# A nanobody against a Tse2 toxin domain

The target was a Tse2 ADP-ribosyltransferase toxin domain-containing protein from Burkholderiales, possibly a single domain of it. The site took in an N-terminal helix, an exposed strand and a neighbouring patch of strands and loops.

Target sequence: MTNELKRIYEREGKTPRYFDDEVPCELFRGQHPDEYKAQQFLLQPHPGYTRTNQQTGQTVTRLADVKVVERNGEQFVLGCRCTSGEYRGLSTFDKPVSWFKPSWFNFSIAAGTKLPPGLAVTKDGYNRMRNATHYTIAPKDDMPLGLFLQTLKVLADQARFIGK

Starting nanobody (VHH, 121 residues): QVQLVESGGRLVQTGGSLRLSCAASGDILSDMIMGWFRQAPGKEREFVAAISLSTGRTYYADSVAGRFTISRDNAKNTVALQMNSLKPEDTAIYYCAAFSFQFGRIGEIYWGQGTQVTVSS

Predicted structure:
Amino acid sequence: MTNELKRIYEREGKTPRYFDDEVPCELFRGQHPDEYKAQQFLLQPHPGYTRTNQQTGQTVTRLADVKVVERNGEQFVLGCRCTSGEYRGLSTFDKPVSWFKPSWFNFSIAAGTKLPPGLAVTKDGYNRMRNATHYTIAPKDDMPLGLFLQTLKVLADQARFIGK
Amino acid sequence: QVQLVESGGRLVQTGGSLRLSCAASGDILSDMIMGWFRQAPGKEREFVAAISLSTGRTYYADSVAGRFTISRDNAKNTVALQMNSLKPEDTAIYYCAAFSFQFGRIGEIYWGQGTQVTVSS
């Protein structure tokens, strides 16, 4: 993120409420069927992309789920308390994704599930198009990438398969 | 589902002025940031200016501060970039952009198709 975009985020972005002890409500995340190998919930960050709307010719950019930076030869993910303003994470909703991704499998993480050390959940806001509140699973503070991915697996093991 | 249409790019002389306009339509959120980025041949797309639709705050890249002015017309969902004291270094394709911080991060960035600005010696 450029310094100008960071400055805009600092002024216009909302500081999200975060929860660092327990998952605050039942959270749902969809998983594409091609990724549901061995019937496991893969709580993994997705890369960014740019796509073109074929009907309008407009392009849309979606940034990667996490920002990775290098510090002294080691890769870190930026946490939700990071002062960079580039806090990121993995998307969840308080409702299943079936209505907008009907072929995807839904997994849930129960309200009150203990968060593994290093993770937080932010309450981001209501999404009108999806009629659901968006929450993000993120590192609380900047942390090594490998540790973050491993910690996500610990949380994913506590998820429940819901179905389509 | 935001559509952005830029207009106003053309050839101008060094020291001249030019006004770009961007009309937005579709699902315009009240907390969106609209602005301008530019891309010269062989270079990465860079930030130029932005305005918050909810607060009216403006933001400028250091290279254009004092020369460019961004403004909006909320009734038309239109954002304009007044460019004064143009330099050859301002030559680029200018893209209108719209985004928000609705999910605790920069959401999807919607881009226009671009309008060419060329500043001659």

No design was made or assayed, and all structures and binding outcomes were computed. Numbering is sequential along each chain and follows no antibody scheme. Each variant was built on and compared with the incumbent, the best design up to that point. All replacements were in the binder.

## CDR3 along the target strand

Relative to the starting design, Ser100Arg + Gly107Tyr was predicted to bind about the same, and was not kept. Position 100 made no steady contact either way. Gly107 had only grazed target Thr61, whereas Tyr107 packed against Arg62 and formed a backbone hydrogen bond with Leu63. Binder Ser52 and Thr55 lost their hydrogen bonds to target Glu12, which may have offset the gain.

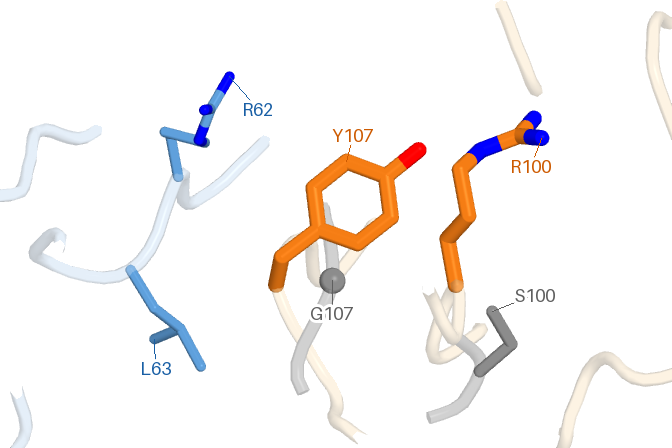
Gly107Tyr + Ser100Arg with target Arg62 and Leu63, showing old side chains in gray, new ones in orange and target residues in blue. In every panel, a dashed line is a polar contact in that particular model; only those that persist from model to model count as bonds in the text.

Gly104Tyr + Ile109Lys came out far weaker than the incumbent in the prediction, with no reliable docking arrangement. In CDR3, Gly104 had lain just within reach of target Tyr9 and Asp124, and Ile109 had paired backbones with Thr61. A ring at 104 may have crowded the loop, but either replacement could have been responsible.

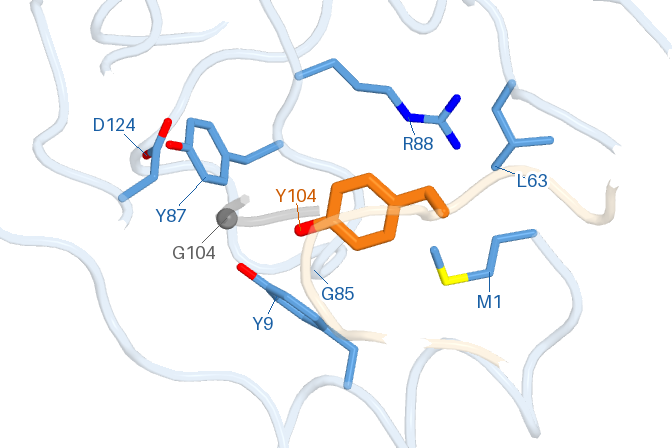
Gly104Tyr laid onto the earlier design's pose, with target residues including Tyr9, Tyr87 and Asp124.

## CDR2 and CDR3 around the helix

The Tyr59Lys + Ile109Ser variant was expected to bind far worse, and could not be placed with confidence. Tyr59 in CDR2 had covered target Ile8, Arg11 and Glu12 and hydrogen-bonded to Glu12. Lysine lacks that broad packing face, although the simultaneous change at 109 left the cause open.

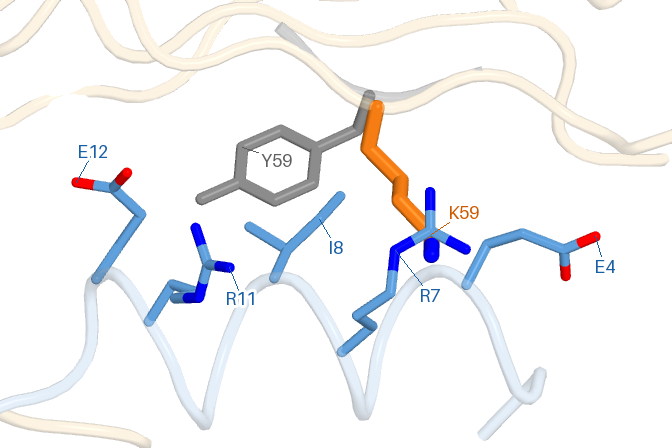
Tyr59Lys laid onto the earlier design's pose, with target Glu4, Arg7, Ile8, Arg11 and Glu12.

Thr55Asp + Gly104Thr sharply reduced predicted affinity and left the binding mode uncertain. Thr55 in CDR2 had hydrogen-bonded to target Glu12, which an aspartate would tend to repel. Threonine also put a branched side chain where Gly104 had none.

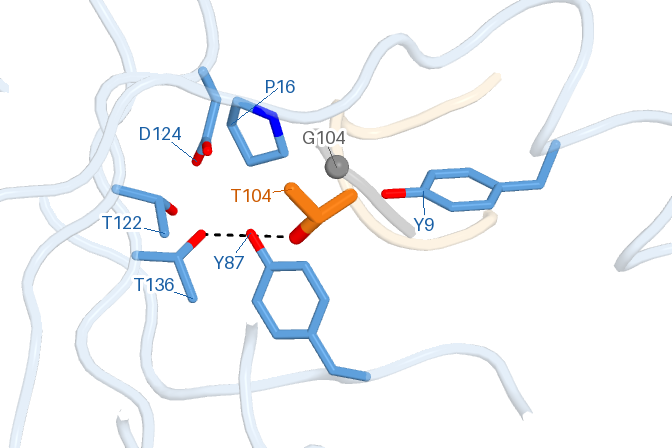
Gly104Thr with target residues including Tyr9, Tyr87 and Asp124.

## The aromatic positions of CDR3

With Phe103Tyr + Gly107Tyr, the incumbent was outperformed in the prediction, and both replacements were carried forward. Phe103 had packed against target Asn127 and His134. Tyrosine kept the His134 contact and hydrogen-bonded to Asn127, suggesting that a polar-tipped ring suited this patch. Tyr107 again paired backbones with target Leu63, and binder Arg105 no longer sat close to the like-charged target Arg62. Neither tyrosine could be credited alone.

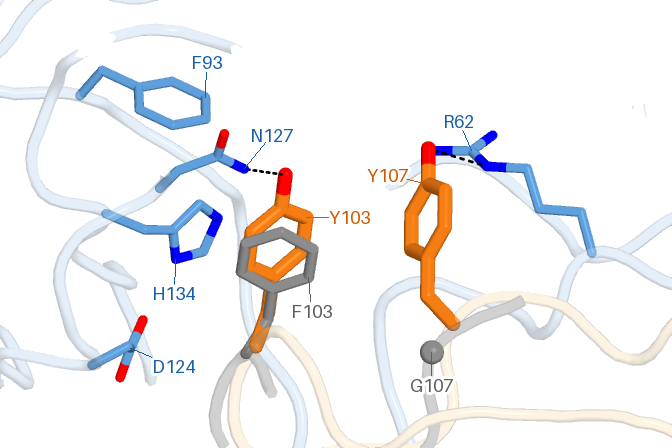
Phe103Tyr + Gly107Tyr with target residues including Arg62, Asn127 and His134.

Modelled binding deteriorated after Phe101Leu + Gly104Leu. Phe101 had spread across target Ile8, Tyr9, Glu12 and Gly13, while leucine reached only Glu12. Leu104 packed against target Lys14 and made a backbone hydrogen bond to Tyr9, so a side chain could fit there. Those additions apparently failed to offset the reduced helix coverage or the loss of glycine's flexibility.

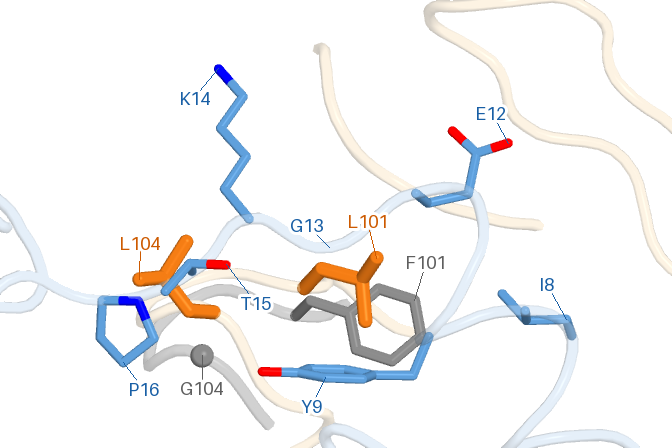
Phe101Leu + Gly104Leu with target residues including Ile8, Tyr9, Glu12 and Lys14.

## CDR2 and the far end of CDR3

Relative to the incumbent, Ser52Leu + Ile109Val was predicted to bind far worse, with no dependable pose. Ser52 had only brushed target Glu12, and leucine offered that carboxylate no polar partner. Valine could in principle have kept the backbone bond from 109 to target Thr61, so the contacts did not explain so large a drop.

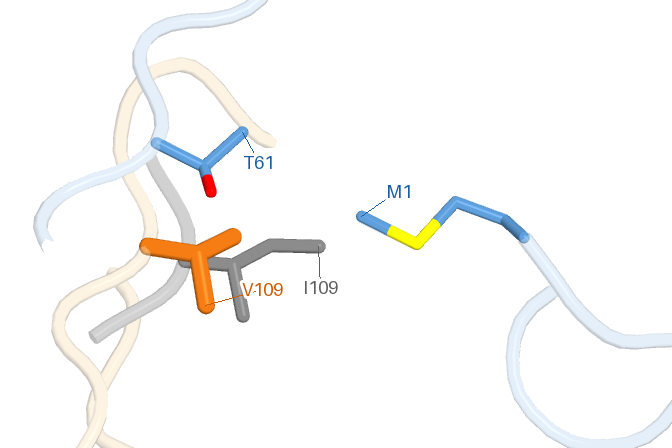
Ile109Val with target Met1 and Thr61.

Ser52Thr + Ile109Ser was also computed to be far weaker and found no convincing placement. Threonine retained a hydroxyl near target Glu12, making it the milder change. The repeated losses with replacements at 109 suggested that isoleucine supported the stretch of CDR3 paired with target Thr61, though it was never changed alone.

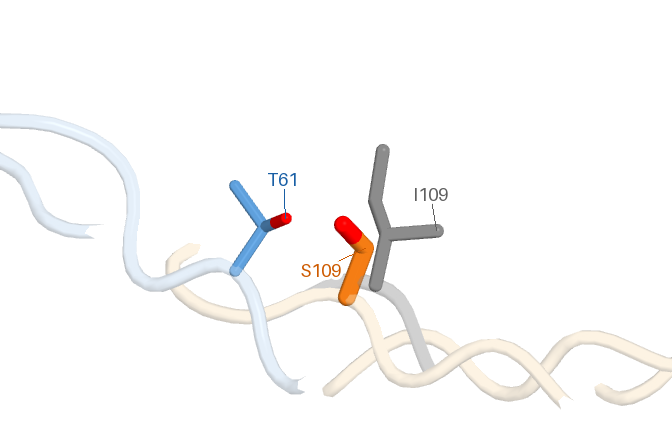
Ile109Ser with target Thr61.

## The charged edges of the interface

The Arg57Thr + Glu108Asp variant was predicted to bind better and became the incumbent. Arg57 in CDR2 had formed a salt bridge with target Glu12 but sat close to the positive Arg11. Threonine kept the packing on Arg11 with neither charge interaction. In CDR3, the shorter Asp108 still touched target Val60 and exchanged a salt bridge to Arg51 for one to Arg62. That partner may have been better placed, beside the paired backbones.

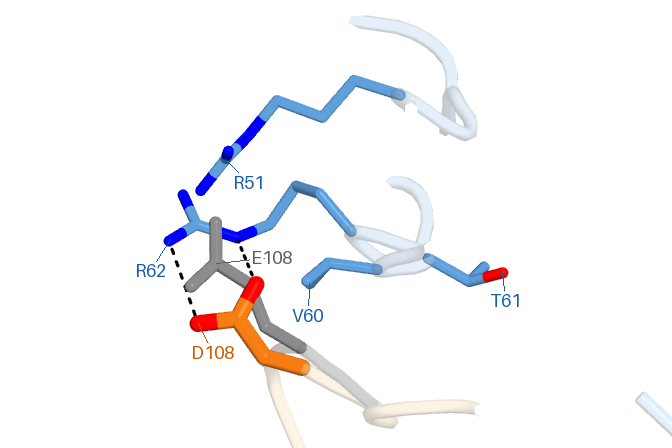
Glu108Asp with target Arg51, Val60, Thr61 and Arg62.

Ile33Lys + Thr57Glu was roughly neutral for predicted affinity and was not kept. Ile33 in CDR1 had packed against target Glu12, and lysine added a salt bridge to it and contact with Ile8. Glu57 gave up the Arg11 packing and brought a negative charge near Glu12, so the effects may have cancelled.

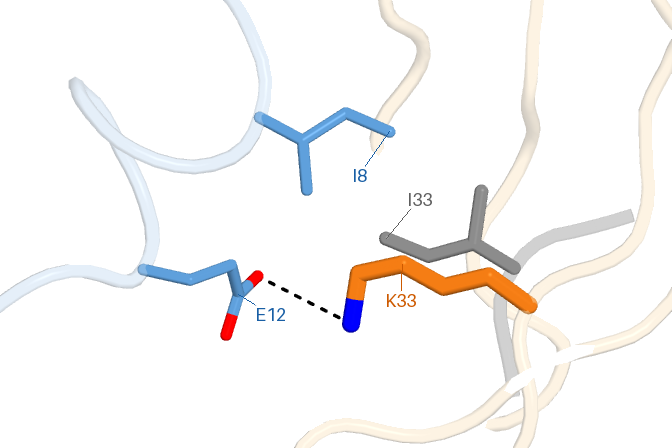
Ile33Lys with target Ile8 and Glu12.

With Ser52Lys + Phe101Met, the incumbent was surpassed in the modelling, and both replacements were adopted. Where serine had scarcely reached target Glu12, Lys52 packed against it and formed a salt bridge. Met101 retained target Tyr9 and Glu12 but lost Ile8 and Gly13, while binder Arg105 gained packing on Tyr9. The salt bridge was a plausible source of the gain, but was not tested separately.

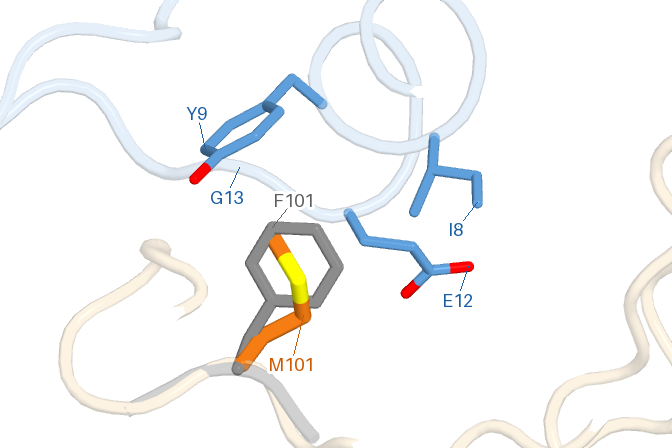
Phe101Met with target Ile8, Tyr9, Glu12 and Gly13.

## Position 57 and the outlying loop residues

Predicted binding remained comparable after Ser54Gly + Thr57Arg, and the incumbent stayed. Position 54 in CDR2 had no lasting contact in either form. Arg57 packed on target Arg11 as threonine had, and restored both the Glu12 salt bridge and the unfavourable proximity of two positive charges.

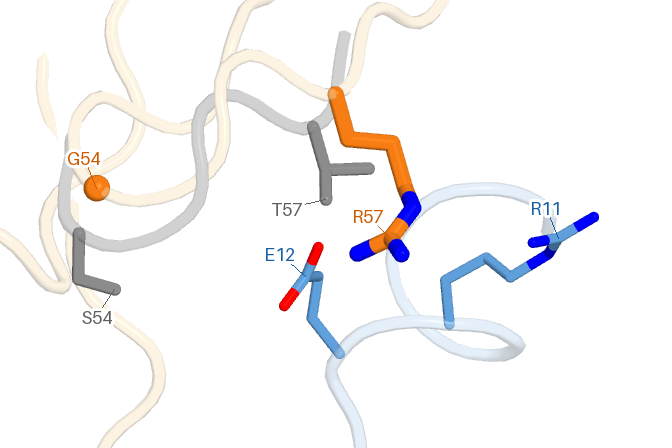
Thr57Arg + Ser54Gly with target Arg11 and Glu12.

Relative to the incumbent, Thr57Arg + Ser100Arg was expected to bind about the same, and was set aside. Arg57 again combined attraction to target Glu12 with repulsion from Arg11. Position 100 stayed out of steady contact, and binder Asp62 came near the like-charged target Glu4.

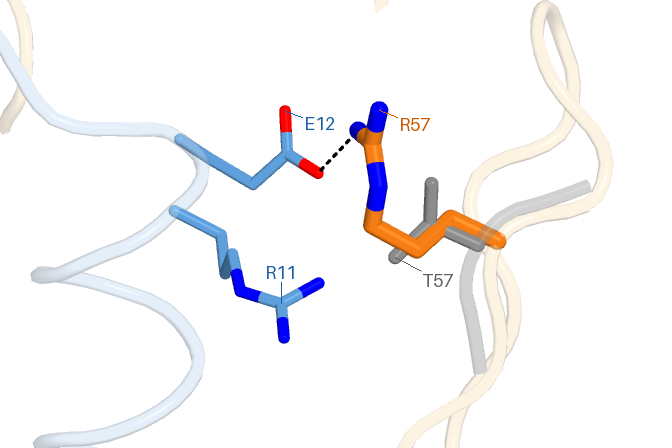
Thr57Arg with target Arg11 and Glu12.

Leu29Phe + Thr57Arg was about equivalent to the incumbent in the prediction and was not adopted. Neither side chain at 29 in CDR1 engaged the target. Arg57 lay against target Arg11, this time without the Glu12 salt bridge, suggesting that the bridge contributed little.

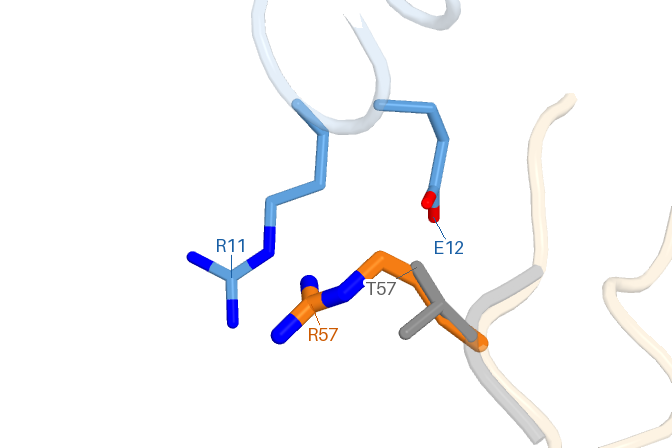
Thr57Arg beside target Arg11 and Glu12.

The Thr57Arg + Gln102Glu variant was predicted to bind about as well, leaving the incumbent in place. Position 102 in CDR3 made no steady contact before or after, and Arg57 again met both target Arg11 and Glu12. The repeated ties hinted that Asp108 had mattered more than Thr57 in their joint gain, although the background had since changed.

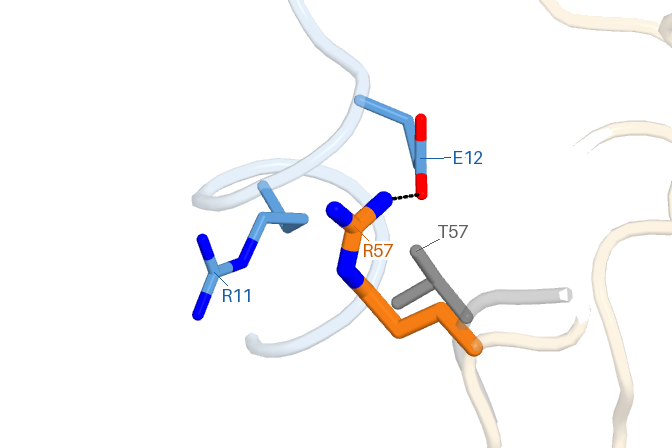
Thr57Arg with the target's Arg11 and Glu12.

## The whole interface

The best design carried Ser52Lys + Arg57Thr + Phe101Met + Phe103Tyr + Gly107Tyr + Glu108Asp. It was predicted to bind far better than the start, with a confidently modelled interface.

Final sequence: QVQLVESGGRLVQTGGSLRLSCAASGDILSDMIMGWFRQAPGKEREFVAAIKLSTGTTYYADSVAGRFTISRDNAKNTVALQMNSLKPEDTAIYYCAAFSMQYGRIYDIYWGQGTQVTVSS

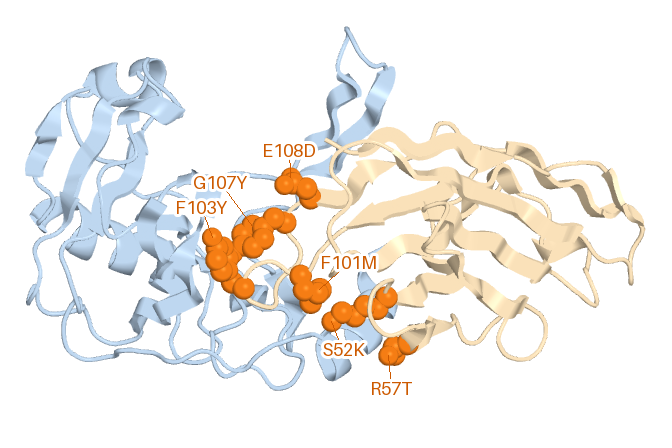
The final complex, with the target in pale blue, the binder in pale orange and side chains that differ from the start as orange spheres.

On the target helix, the predictions favored broad packing and a positive partner for Glu12. Binder Phe47, Tyr59, Phe99, Met101 and Ile106 supplied the packing, and Lys52 the charge. Position 57 accepted threonine or arginine.

Along the target strand, they favored backbone pairing from binder Tyr107, Ile109 and Trp111 to Leu63, Thr61 and Thr59, with a short acid at 108 facing Arg62. The neighbouring patch suited polar-tipped side chains, with binder Tyr103 bonding to target Asn127 and Arg105 bridging to Asp124.

The predictions argued against replacing binder Gly104 or Ile109 and, more tentatively, against losing Tyr59 or placing acids near target Glu12. All of these cautions rested on paired replacements. Changes at the non-contacting binder positions 29, 54, 100 and 102 brought no evident benefit.